# An antibody Fv against a Mycobacteroides DUF3558 domain-containing protein

Target sequence: MTPSTTSTDSDPVKGTTFDPCTAITEADIATWEVKPDKRDAHTTAFGQRVRGCIWDGPKWGIKIYAVDTSISQLEQPNSRFDRQERVQVGSRTGWLLHDKNWIGCSVAIPSQQAIATVQVDLNLDLTRQRYDQCPLALQIMKQIEPKIP

Starting Fv, numbered sequentially along each chain: VH: DVQLQESGPSLVKPSQTLSLTCSVTGDSITDGIWSWIRKFPGNRLEYMGFVFGVVPFGYNPSLKSRISITRDTSKNQYYLDLNSVTTEDTATYYCANNNLEYWGQGTLVTVSA VL: DIVLTQSPATLSVTPGNSVSLSCRASQSVSKYLHWYQQKSHESPRLLIKYATTLASGIPSRFSGSGSGTDFTLSINSVETEDFGMYFCQQDNSSPVTFGGGTKLEIK

All structures and binding effects described here come from prediction, and none was measured.

## The heavy-chain loops

Heavy-chain F57W, in CDR-H2, made predicted binding weaker than that of the starting Fv. Neither antibody could be placed reliably on the target, so there were no dependable contacts to explain why the larger ring did worse. The starting Fv remained the incumbent.

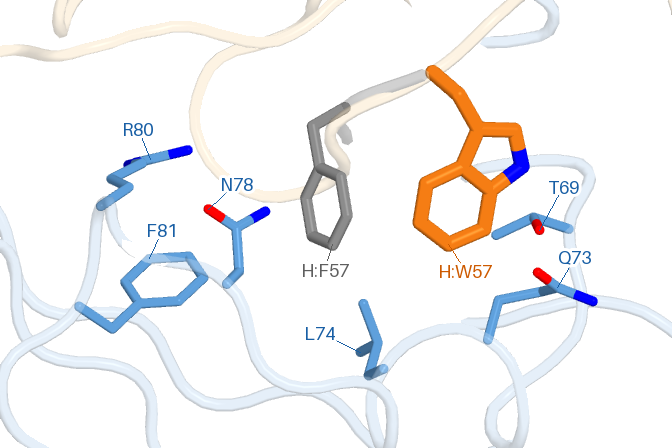
Heavy-chain F57W is shown with target residues including L74, N78, R80 and F81, with the old side chain gray, the new one orange and the target blue. In every panel, a dashed line is a polar contact in that particular model; the text follows the consensus of the predictions, so the two can differ.

The calculation disfavored heavy-chain V51Q + Y59H as well. Both mutations made CDR-H2 more polar, but the binding mode stayed uncertain and neither could be judged separately. The pair was dropped.

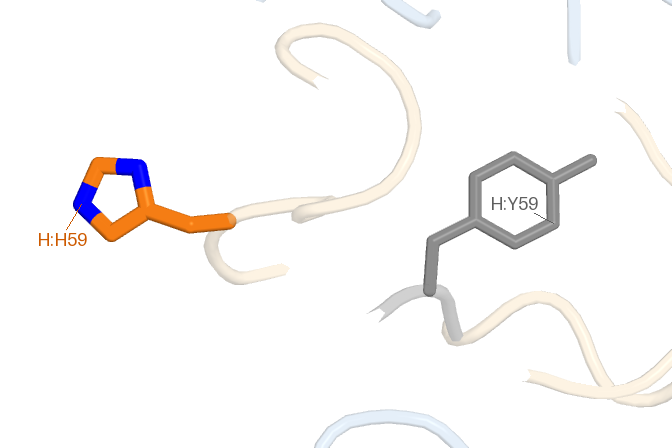
Heavy-chain Y59H is shown with the old binder laid onto the new pose, and no target residue is near enough to be drawn.

With heavy-chain T30I + P56I + N99R, predicted binding became much stronger. The Fv now had a defined position on the target. In CDR-H1, heavy-chain I30 rested against target D121, while R99 in CDR-H3 only grazed target F46. Heavy-chain I56, in CDR-H2, lay on V50, Y65 and V67, a hydrophobic patch on the target's strands.

A branched aliphatic side chain suits such a patch, and removing the proline may also have freed the loop to fit it. The three mutations came together, however, so none could take the credit alone. This design became the incumbent.

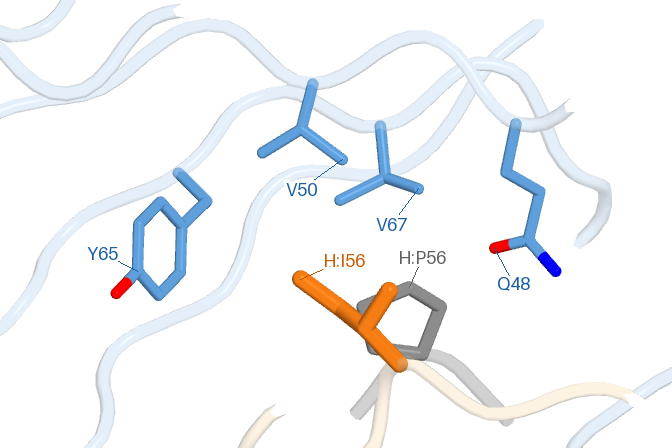
Heavy-chain P56I is shown with target Q48, V50, Y65 and V67.

Heavy-chain V55W was far inferior to the new incumbent by the score. The valine, in CDR-H2, had fitted against target L74 and T117, and with tryptophan the model lost its defined binding mode. That space probably accommodated a small hydrophobic group but not an indole, and V55 was kept.

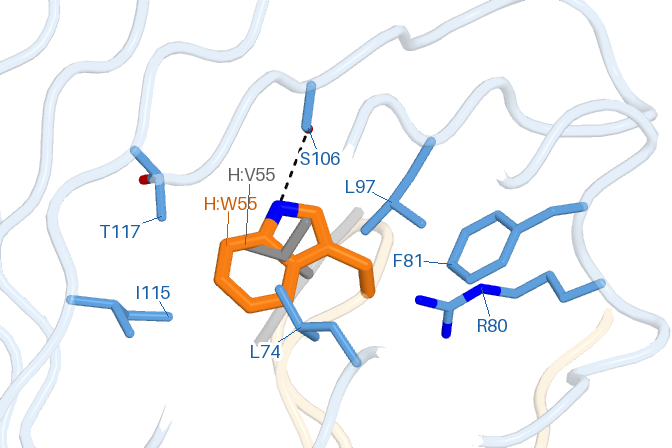
Heavy-chain V55W is shown among target residues including L74, F81, L97 and T117.

Predicted binding was also much weaker with heavy-chain F57N. The phenylalanine had lain against target F81 and made a backbone hydrogen bond to target Q48, whereas the asparagine design had no reliable placement. Asparagine has the same backbone groups, so the missing ring was the likelier cause. Since tryptophan had also done worse, albeit in the starting Fv, the position seemed to prefer the particular size and shape of phenylalanine.

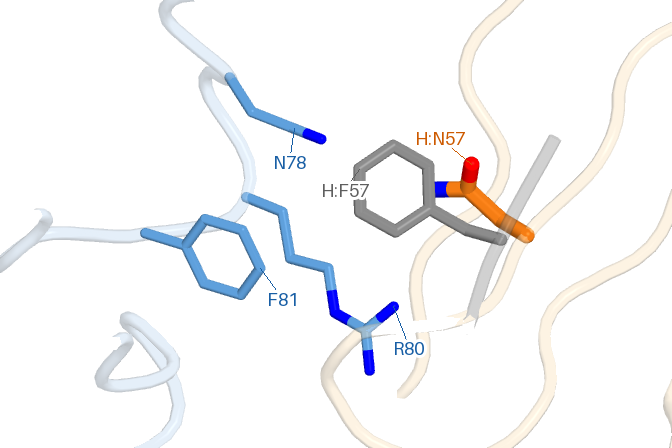
Heavy-chain F57N is shown beside target N78, R80 and F81.

## The light-chain edge and the charged patch beside CDR-H1

Light-chain S30G + S94P was favored by the calculation. Position 30, in CDR-L1, made no lasting contact as either serine or glycine. In CDR-L3, S94 had brushed target F46 and G47, and P94 brushed only F46. Elsewhere, heavy-chain N98 gained a hydrogen bond to target T43.

Contacts at the mutated sites did not explain the gain. Glycine permits more backbone conformations and proline fewer, so a change in loop shape was one possibility. Both mutations were carried into the next incumbent.

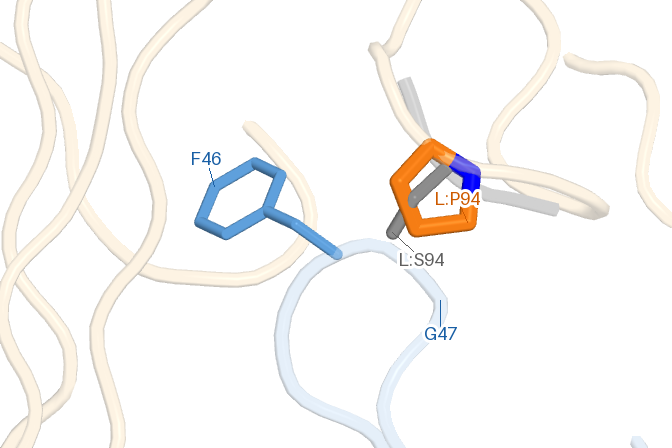
Light-chain S94P is shown next to target F46 and G47.

Heavy-chain I30T + D31N + R99N, which restored two starting residues and neutralized an acid in CDR-H1, was strongly disfavored by the calculation. In the incumbent, heavy-chain I30 touched target D121, and R99 lay against target D9, hydrogen bonding to its backbone and to target T43. Heavy-chain D31 formed salt bridges with target R39 and K63, though it also sat near the like charges of target D56 and D121.

The mutant could not be placed with confidence. Asparagine at 31 would relieve the repulsion but forfeit both salt bridges, plausibly a poor trade, although either reversion could also have been responsible. The incumbent stood.

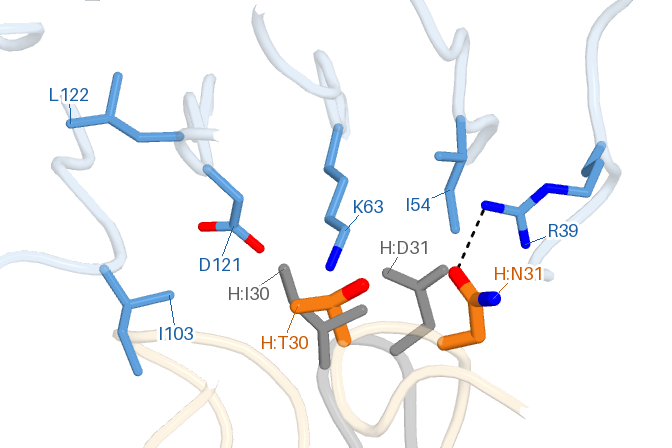
Heavy-chain D31N and I30T are shown with target residues including R39, K63, I103 and D121.

For heavy-chain D31W + I56R, predicted binding was far weaker. The design had no dependable pose. Tryptophan removed the charge that paired with target R39 and K63, and arginine brought a charge to the position that had covered target V50, Y65 and V67. Either mismatch might have been enough, and both mutations were discarded.

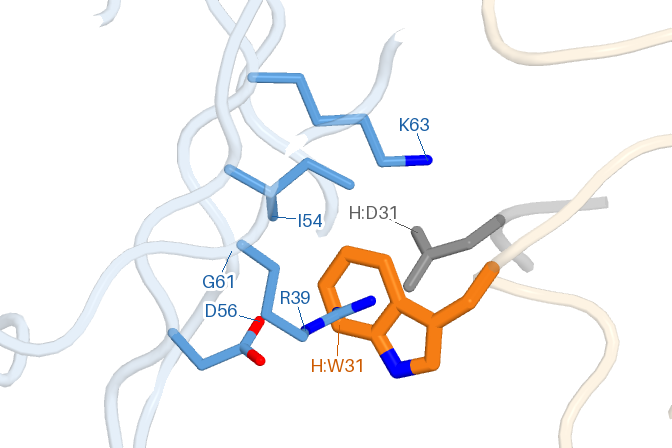
Heavy-chain D31W is shown with target R39, I54, D56, G61 and K63.

## Around target F46 and the N-terminal segment

Heavy-chain R99Y + light-chain Y50S + light-chain D91F proved inferior by the score. Heavy-chain Y99 kept the hydrogen bond to target T43 but lost the arginine's contacts with target D9. In CDR-L2, Y50 had rested on target T8 and bonded to its backbone, whereas the shorter serine made no steady contact. In CDR-L3, D91 had touched target F46, and F91 added packing on target T44 and a backbone-to-backbone hydrogen bond with target G47.

Other heavy-chain contacts disappeared: S35 with target F46, F52 with target Y65, and the R71 salt bridge with target D121. The local gains at light-chain 91 apparently did not offset the losses, and none of the three mutations was kept.

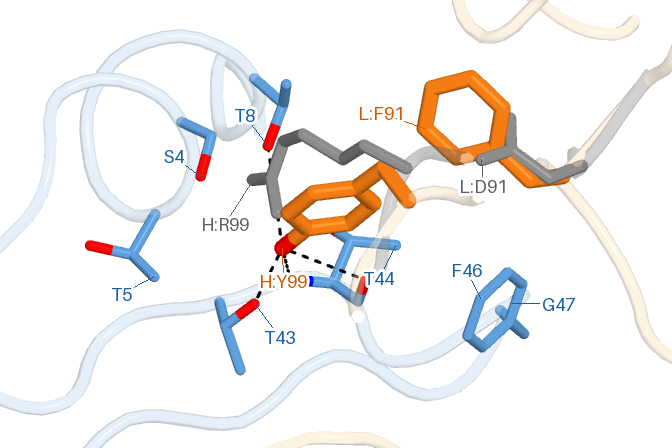
Heavy-chain R99Y and light-chain D91F are shown with target residues including T8, T43, T44, F46 and G47.

The calculation heavily disfavored heavy-chain G53V + heavy-chain F57M + light-chain Y32F. In the incumbent, the backbone of heavy-chain G53 hydrogen bonded to target R80, and F57 lay against target N78 and F81. Light-chain Y32, in CDR-L1, both packed against and hydrogen bonded to target D11.

No reliable binding mode survived. Valine may have crowded the CDR-H2 backbone, methionine lacked the ring at 57, and phenylalanine lacked the hydroxyl suited to an acidic partner. These effects could not be separated, and the design was set aside.

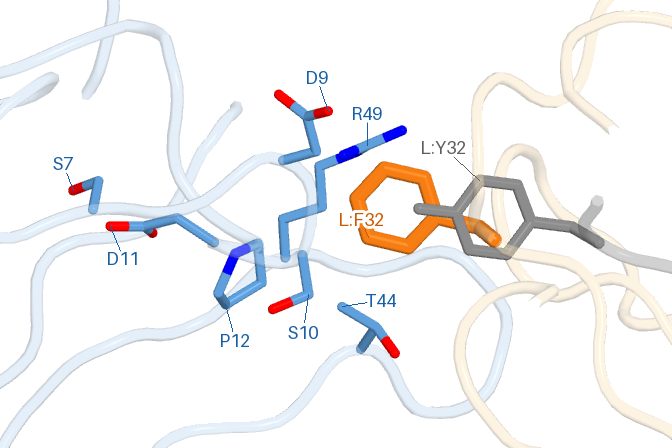
Light-chain Y32F is shown with target residues including D9, D11, T44 and R49.

On its own, heavy-chain S35D gave weaker predicted binding. The serine, in CDR-H1, had touched target F46. Aspartate made no steady target contact, although heavy-chain R99 picked up one with target T44. A carboxylate is costly to bury beside an aromatic ring, which may explain why the neutral serine was preferred and retained.

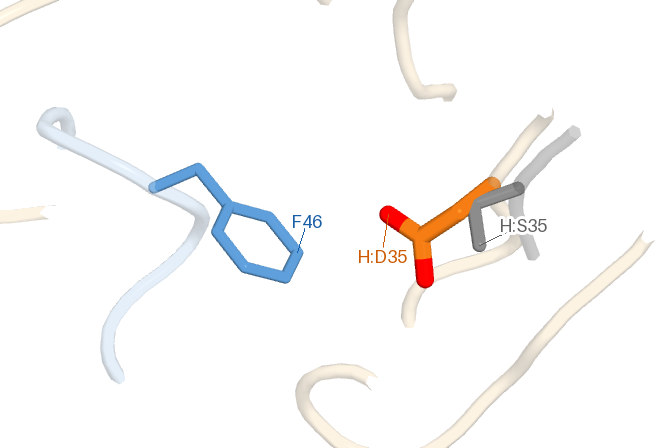
Heavy-chain S35D is shown with target F46.

Heavy-chain F50L, in CDR-H2, was much inferior by the score. Leucine touched the same target residues as phenylalanine, A45 and F46, but the whole Fv shifted. Heavy-chain F52, I56 and Y59 gained contacts with target K63, T69 and R80, respectively. Meanwhile, heavy-chain I30 left target D121, and heavy-chain D31 lost its salt bridge to target K63 along with its unfavorable closeness to D121.

The flat ring probably helped set the register of the interface in a way that leucine could not, despite being hydrophobic too. F50 stayed.

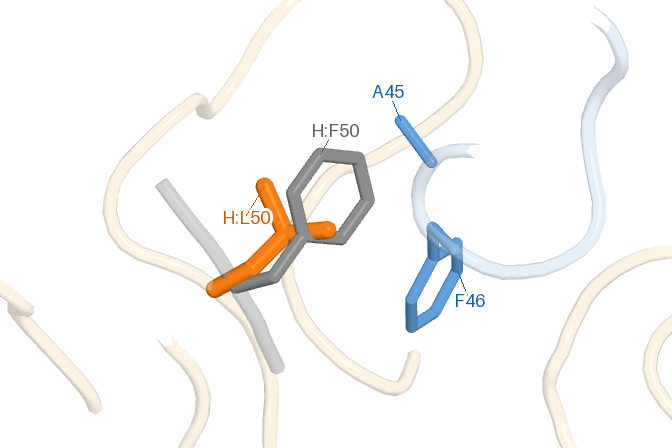
Heavy-chain F50L is shown with target A45 and F46, with the old binder laid onto the new pose.

## The CDR-H2 glycine and CDR-H3

Predicted binding fell sharply with heavy-chain G53R + heavy-chain L100M + light-chain Y32W. Heavy-chain R53 lost the glycine's backbone bond to target R80 and put a positive charge near target K63. In CDR-H3, M100 touched target F46 just as leucine had. Light-chain W32 spread over target D11, T44 and R49 but no longer hydrogen bonded to D11.

Heavy-chain F57 gained a contact with target Q73, while heavy-chain I30 lost target D121 and heavy-chain F52 lost target V50 and Y65. Charge repulsion at 53 was a plausible contributor, though it was not isolated. The incumbent was unchanged.

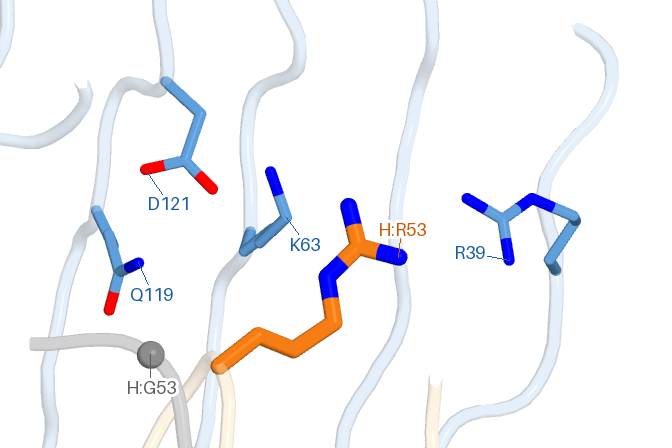
Heavy-chain G53R is shown with target R39, K63, Q119 and D121.

Heavy-chain D31N + S35N + L100I likewise came out far inferior by the score. The Fv again lacked a reliable position. Heavy-chain S35 and L100 had both touched target F46, so the design reshaped two neighbors of that ring while removing the charge that paired with target R39 and K63. It was not kept. Every design that replaced D31 had fared badly, but always alongside other mutations.

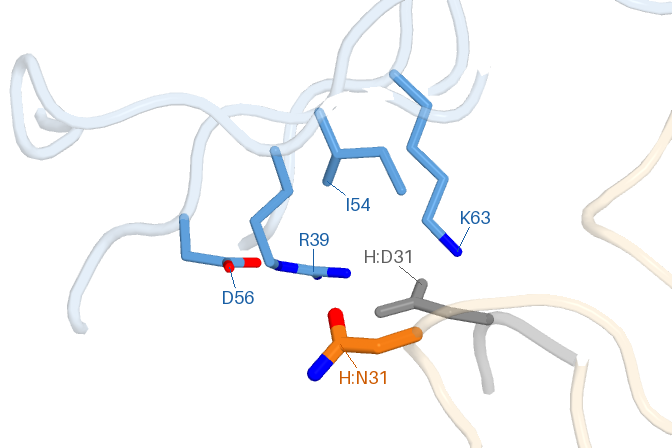
Heavy-chain D31N is shown with target R39, I54, D56 and K63.

Heavy-chain R99H made predicted binding stronger. Histidine gave up the arginine's contacts with target D9, kept the hydrogen bond to target T43 and added one to the backbone of target T44. Elsewhere on the heavy chain, V51 gained packing on target R80, the F57 backbone bonded to target Q73, and framework S68 bonded to target S79. Contacts of heavy-chain S35 with target F46, F52 with target Y65, and V55 with target L97 were lost.

Arginine and tyrosine had both reached T43, so that bond alone could not explain the advantage. The compact imidazole may have fitted the T43–T44 strand better and let the Fv settle slightly differently. The mutation was kept.

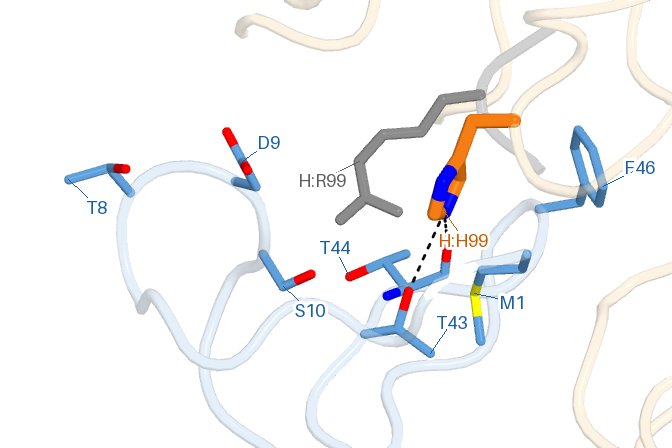
Heavy-chain R99H is shown with target residues including D9, T43, T44 and F46.

## The assembled interface

The best design overall carried heavy-chain T30I + P56I + N99H and light-chain S30G + S94P. It was far superior to the starting Fv by the score, and its interface was predicted with confidence.

Final Fv: VH: DVQLQESGPSLVKPSQTLSLTCSVTGDSIIDGIWSWIRKFPGNRLEYMGFVFGVVIFGYNPSLKSRISITRDTSKNQYYLDLNSVTTEDTATYYCANNHLEYWGQGTLVTVSA VL: DIVLTQSPATLSVTPGNSVSLSCRASQSVGKYLHWYQQKSHESPRLLIKYATTLASGIPSRFSGSGSGTDFTLSINSVETEDFGMYFCQQDNSPPVTFGGGTKLEIK

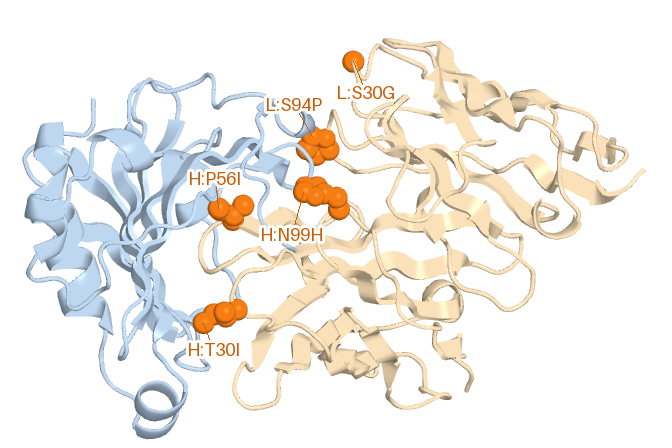
The whole final complex is shown with the target pale blue, the binder pale orange and the side chains that differ from the start as orange spheres.

## What this target wants from a binder

The predictions favor a hydrophobic CDR-H2 with closely fitted side chains. On the heavy chain, that means a small V55 against target L74 and T117, an aliphatic I56 on target V50, Y65 and V67, and F57 beside target N78 and F81. Heavy-chain G53 and V54 supply backbone hydrogen bonds to target R80, and V54, which was never varied, also packs among target F81, L97 and Q119.

Target F46 is the other center of the modelled interface, surrounded by heavy-chain I33, Y47, F50 and L100 and light-chain D91 and V96. Here the calculation prefers an aromatic ring at heavy-chain 50 and a small neutral residue at heavy-chain 35. Nearby, it favors histidine over arginine at heavy-chain 99, with hydrogen bonds to target T43 and T44.

Other preferences rest on combined mutations and are less certain, as are those at heavy-chain 53 and 56. They include heavy-chain I30 against target I103 and D121, an acid at heavy-chain 31 for target R39 and K63, and a hydrogen-bonding tyrosine at light-chain 32 for target D11. Light-chain G30 and P94 were favored as a pair despite making little contact.

The clearest things to avoid on the heavy chain, by these predictions, are tryptophan at 55, asparagine at 57, leucine at 50 and an acid at 35. Larger residues at heavy-chain 53 and a positive charge at heavy-chain 56 also appeared only in strongly disfavored designs.